Client: The target is HtdA from Enterobacterales: MLSRNSLIHGLRRNELIEVLNASDYPIVHKDNSFTPEELKWARPVLFDIDELHISIAPLSSVKYDWDMAPVDTILIEVIVPALDTDLVEEEDSLLRDSGVGYILYEPAGASIRRTVTFVGGVTPDNMLYQLHLMLLSALHLLHEDVGDDS

The starting minibinder is: SRLILVLLKFSLEVLKSGETKFAKMAARFFLKDDEDMDADDLDFSNEEDVQIFADFLEEKIAEEEEELQ

Consultant: All structures and outcomes here are computed predictions, not laboratory measurements.

Client: The first trial is K32N, at a binder loop lysine resting against target His143. Does it sacrifice binding strength?

Consultant: No, predicted strength is preserved. Asn32 hydrogen-bonds to target Glu144 instead, apparently an even trade. The starting sequence remains the working design.

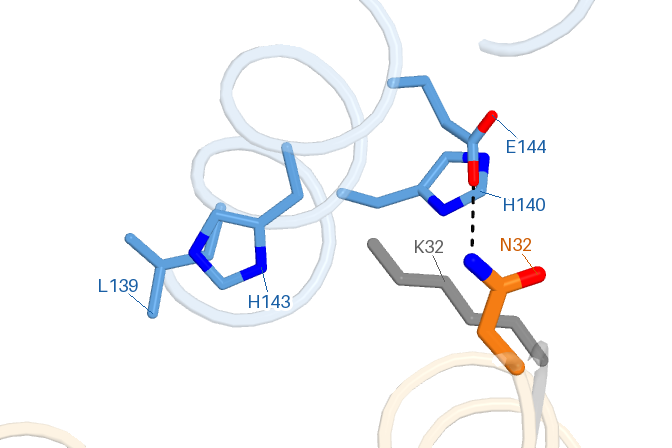
K32N near target His143 and Glu144, with the old side chain gray, the new one orange and target residues blue. Here and below, any dashes link polar atoms that lie close in one sampled model; the description keeps to bonds found in a majority of the models.

Client: Binder Arg2, in helix 1, touches target Pro26. Can I order R2K without worrying about losing binding?

Consultant: Yes, binding is expected to hold steady. Lysine, also long and positive, keeps that contact. With no gain, Arg2 stays.

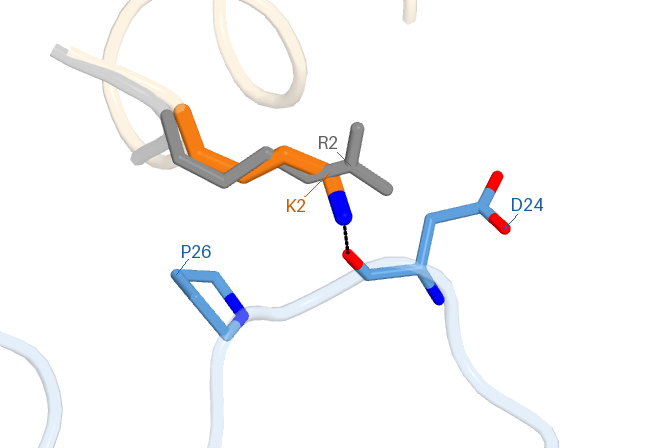
R2K beside target Asp24 and Pro26.

Client: Binder Met25, in helix 2, touches target Val100. Rate M25Y as positive, negative, or null for affinity.

Consultant: Null, the predictions suggest. The tyrosine meets target Leu94, Leu95, Leu133 and Leu136 and hydrogen-bonds to Glu91 and Ser137. The cost of burying its hydroxyl may offset those contacts, and it is not kept.

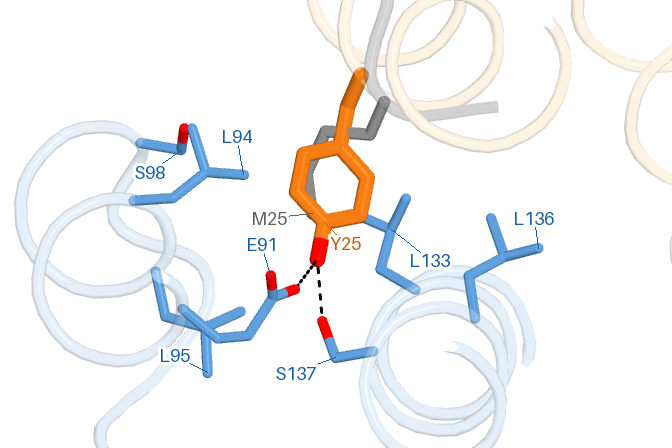
M25Y among target Glu91, Leu94, Leu95, Leu133 and Ser137.

Client: Binder loop residue Phe22 lies against target Tyr129 and Leu133. Does F22M sacrifice strength?

Consultant: No, modelled strength is preserved. Methionine retains only Leu133, suggesting that this position's Tyr129 contact is dispensable. The working design is unchanged.

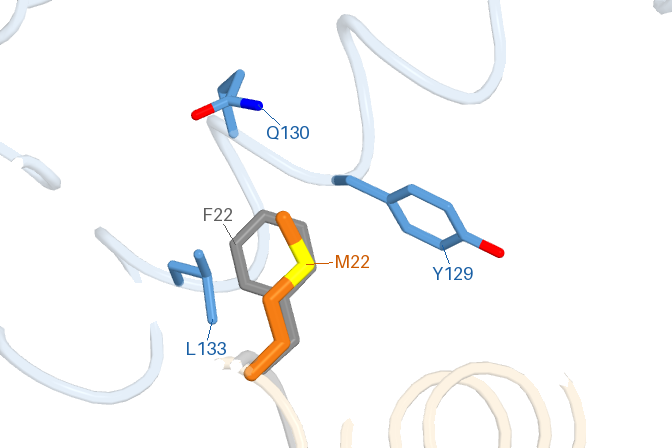
F22M near target Tyr129 and Leu133.

Client: Can I safely order R2K+M25Y, changing the residues on target Pro26 and Val100 together?

Consultant: Yes, predicted binding holds steady. Binder Lys2 keeps Pro26, and the new tyrosine reaches target Leu94 and Leu95, while binder Arg28 loses Leu94. Contacts seem merely redistributed, and neither mutation is adopted.

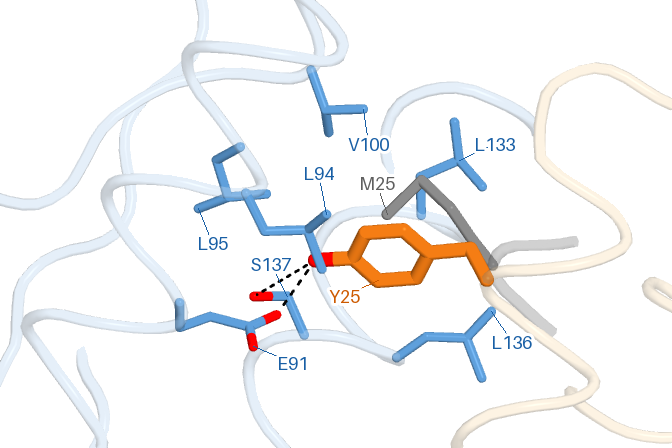
M25Y from the pair, near target Leu94, Leu95 and Val100.

Client: Binder Leu3, in helix 1, nestles among target Tyr25, Ile49 and Leu139. How do you rate L3E?

Consultant: Most likely negative for predicted affinity, so Leu3 stays. The variant cannot be placed reliably, leaving its contacts unknown, but a charge probably suits that hydrophobic patch poorly.

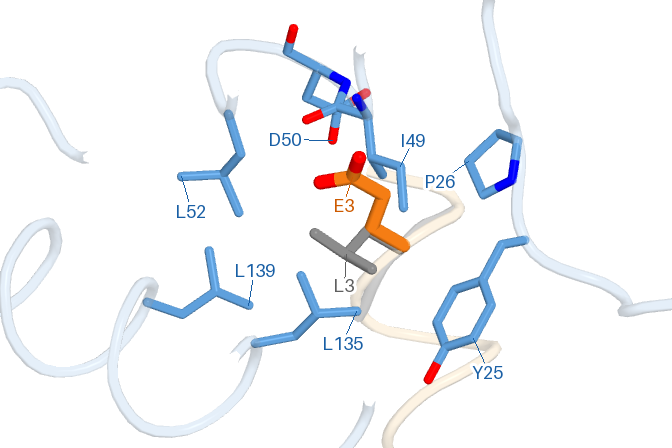
L3E laid onto the earlier design's pose, near target Tyr25, Ile49 and Leu139.

Client: Binder Phe22 touches target Tyr129 and Leu133, while Phe29 in binder helix 2 touches target Leu136, Leu139 and His140. Does F22Y+F29H sacrifice strength?

Consultant: No, predicted strength improves greatly, and this becomes the working design. Tyr22 lies against target Val100 and Leu133, and His29 against target Leu139 and His143, while binder Arg28 leaves target Leu94. More polar rings may suit these partly polar surroundings, but the contacts don't explain so large a gain, and neither mutation can be credited alone.

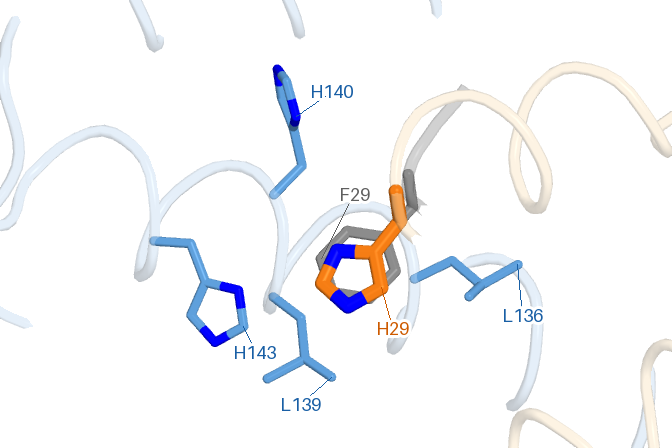
F29H near target Leu136, Leu139, His140 and His143.

Client: Binder Val14, in helix 1, leans on target Tyr129. Can I order V14M without losing binding?

Consultant: No, binding is predicted to drop, so Val14 stays. Methionine still touches Tyr129, and binder His29 gains target Leu136 and His140. However, binder Met25 loses target Leu133, and binder Arg28 loses target His140 and its Glu91 salt bridge. The longer side chain may shift how the binder sits.

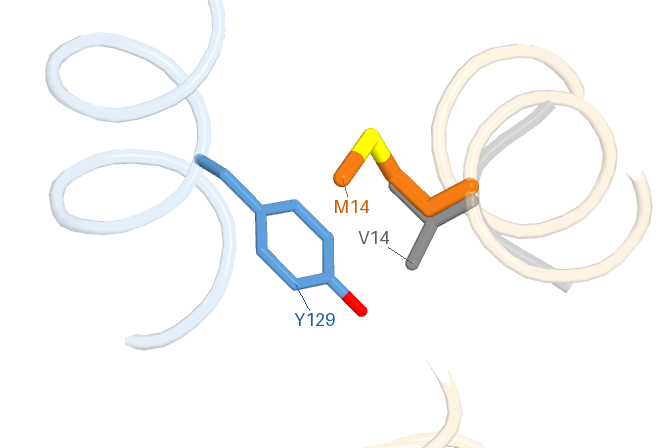
V14M beside target Tyr129.

Client: Binder Lys32 now touches and hydrogen-bonds to target His143. Rate K32R for affinity.

Consultant: Null, by prediction. Arginine makes the same interactions with the same charge, which probably explains the tie. Lys32 remains.

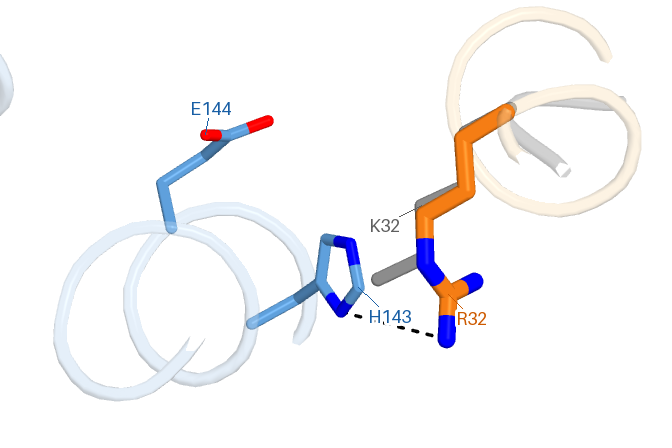
K32R near target His143 and Glu144.

Client: Does V14E, replacing the binder valine on target Tyr129, sacrifice strength?

Consultant: Yes, computed strength falls sharply, and the mutation is dropped. Glu14 touches and hydrogen-bonds to Tyr129, which binder Tyr22 also reaches. But binder Phe10 loses target Leu128, and binder Glu13 parts from target Asp125 and its salt-bridge partner, target Arg4. As with methionine, extra length may disturb the fit, here compounded by charge.

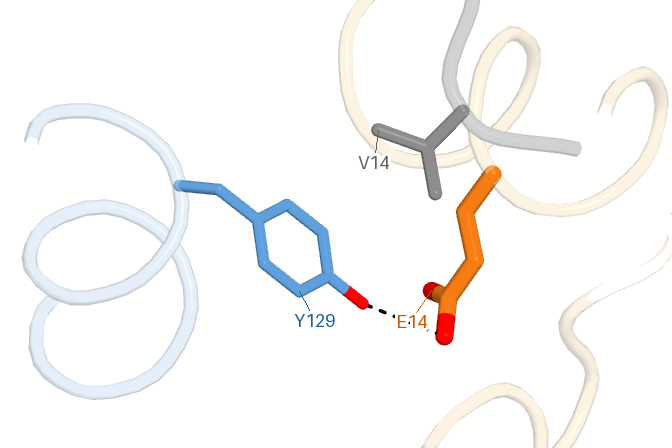
V14E beside target Tyr129.

Client: Binder Met25 now contacts target Leu133. Can I order M25F without worry?

Consultant: Yes, binding is expected to improve, and M25F joins the working design. The ring spans target Leu94, Leu95, Ser98, Val100 and Leu133. It plausibly fills this mostly greasy pocket better than methionine, with no hydroxyl to bury, although tyrosine was tried in an earlier design.

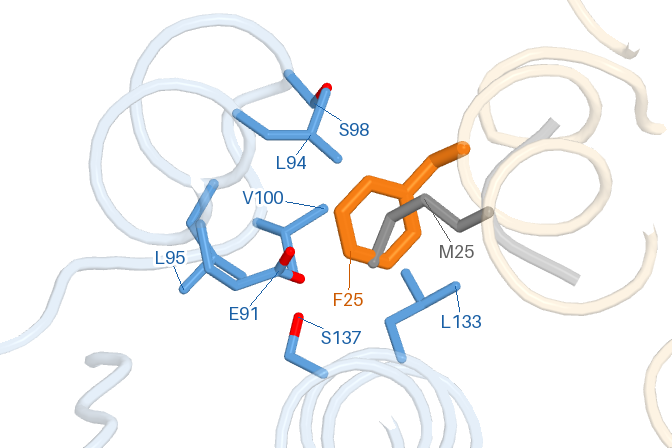
M25F among target Leu94, Leu95, Ser98, Val100 and Leu133.

Client: Binder Arg28, in helix 2, is back against target Leu94. Is R28F positive, negative, or null?

Consultant: Most likely null for modelled affinity. Phenylalanine touches the same leucine, perhaps offering no more than arginine's aliphatic stem. Arg28 stays.

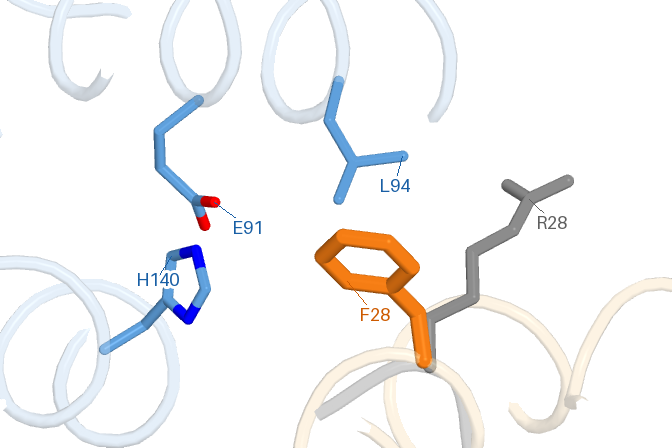
R28F near target Glu91, Leu94 and His140.

Client: Binder Phe10, in helix 1, contacts target Leu128, Tyr129 and His132, and binder Tyr22 contacts target Val100, Tyr129 and Leu133. Does F10P+Y22H sacrifice strength?

Consultant: Yes, the predicted loss is large, and both are discarded. Pro10 keeps only His132, while His22 loses Val100 but hydrogen-bonds to Tyr129. Binder Arg2 also leaves target Pro26. Proline removes a broad ring and tends to break helices, making it a suspect, though this trial cannot separate the two.

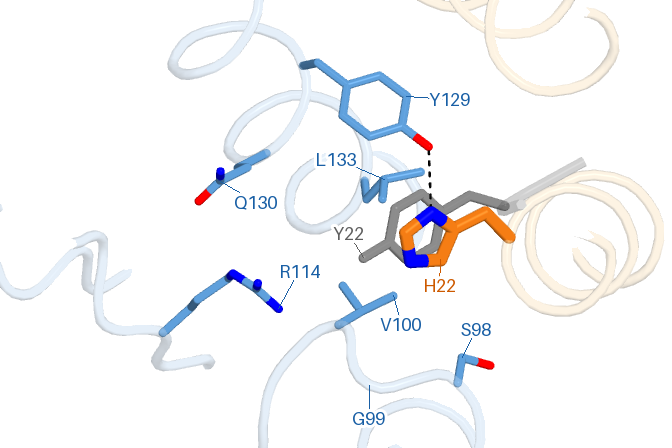
Y22H near target Val100, Tyr129 and Leu133.

Client: Binder Ala26, in helix 2, only grazes target Leu136. Can I order A26V without losing binding?

Consultant: Yes, predicted binding improves, so A26V enters the working design. Valine sits properly against Leu136, probably filling a small hydrophobic gap. Elsewhere, binder Tyr22 gains a hydrogen bond to target Arg114 and binder Phe10 reaches target Asp125, while binder Leu7 loses target Tyr25.

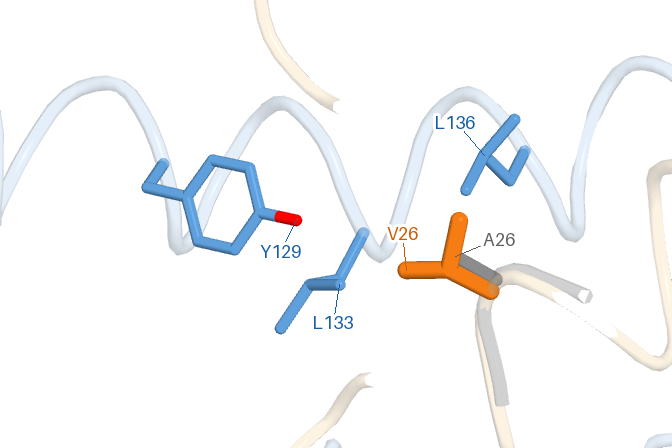
A26V near target Tyr129, Leu133 and Leu136.

Client: Binder Arg2 now hydrogen-bonds to the backbone of target Asp24 and touches Pro26. Rate R2K in this setting.

Consultant: Null is the prediction. Lysine only brushes those residues, and binder Phe10 loses target Asp125, so these contacts seem to matter little. Arg2 is retained.

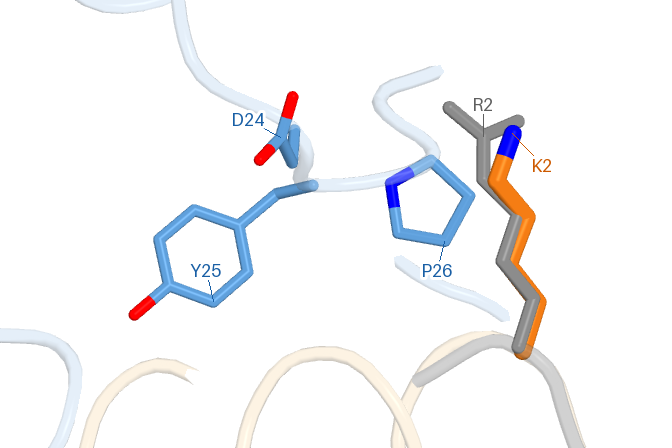
R2K near target Asp24, Tyr25 and Pro26.

Client: Binder Leu3 sits on target Tyr25, Ile49 and Leu139, while Glu67 in binder helix 3 lies near the similarly charged target Asp149. Does L3D+E67F sacrifice strength?

Consultant: Yes, modelled strength drops steeply, and neither is kept. Asp3 gives up the hydrophobic contacts and approaches negative target Asp50, while Phe67 finds no stable partner. Binder Arg2, Leu7 and Phe10 lose contacts too. Given L3E, the acid at position 3 is the likelier cause, though E67F may contribute.

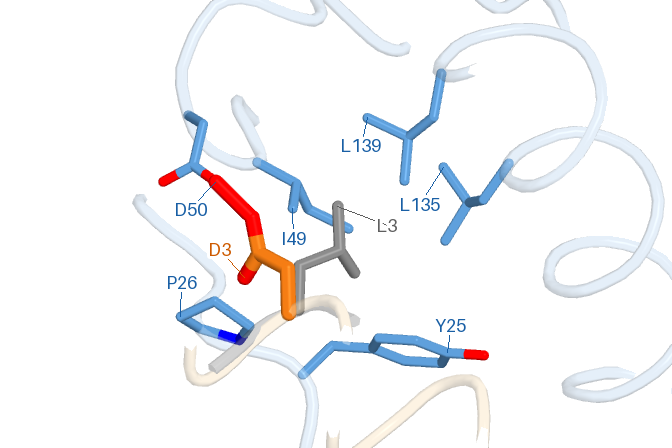
L3D near target Tyr25, Ile49, Asp50 and Leu139.

Client: Binder Phe25 occupies the pocket around target Leu95, and binder Glu67 neighbors target Asp149. Can I order F25M+E67H without worry?

Consultant: No, binding is expected to drop, so the working design stands. Met25 reaches only target Val100, His67 makes no lasting contact, and binder Phe10 and Arg28 lose target Asp125 and Leu94, respectively. Undoing the helpful M25F probably explains it, although E67H is never tried alone.

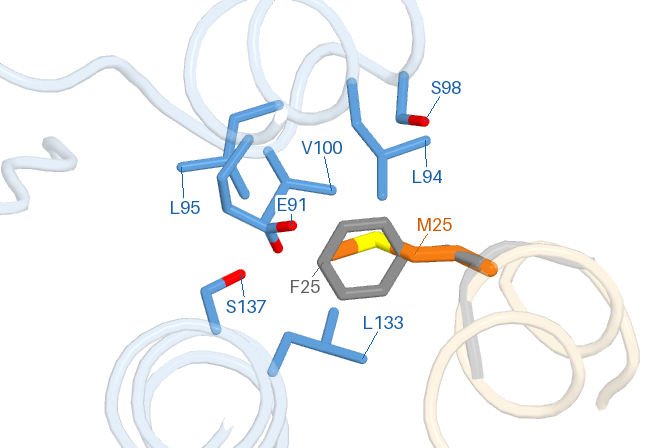
F25M among target Leu94, Leu95, Val100 and Leu133.

Client: Which design comes out best overall?

Consultant: The one carrying F22Y+M25F+A26V+F29H, predicted to bind far better than the start, with a confidently modelled interface: SRLILVLLKFSLEVLKSGETKYAKFVARHFLKDDEDMDADDLDFSNEEDVQIFADFLEEKIAEEEEELQ

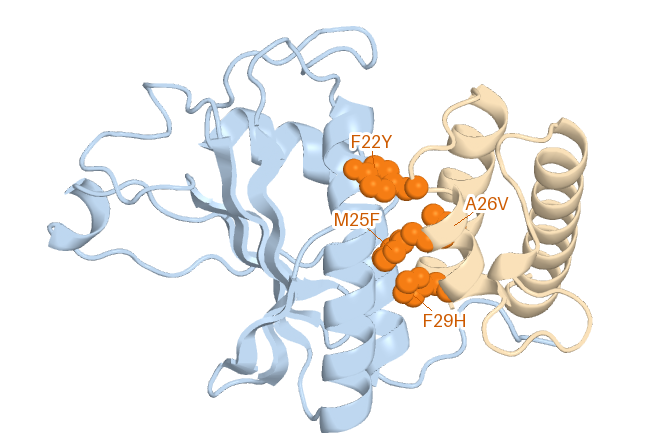
The final complex, with the target pale blue, the binder pale orange and the mutated side chains as orange spheres.

Client: What does this target want from a binder?

Consultant: The predictions favor hydrophobic packing from two binder helices. In helix 1, that means leucine at position 3 against target Tyr25, Ile49 and Leu139, and compact valine at 14 against target Tyr129. Binder Phe10 probably matters too, though it is never changed alone. In helix 2, they favor phenylalanine at 25 for the leucine-rich pocket and valine at 26 against target Leu136. The polar aromatics at binder positions 22 and 29, tyrosine and histidine, are supported as a pair.

Binder positions 2, 28 and 32 tolerate the replacements tried, and removing the charge at 67 does not rescue either pair containing it. The predictions argue against acids at 3, longer or charged side chains at 14, a return to methionine at 25 and, probably, proline at 10.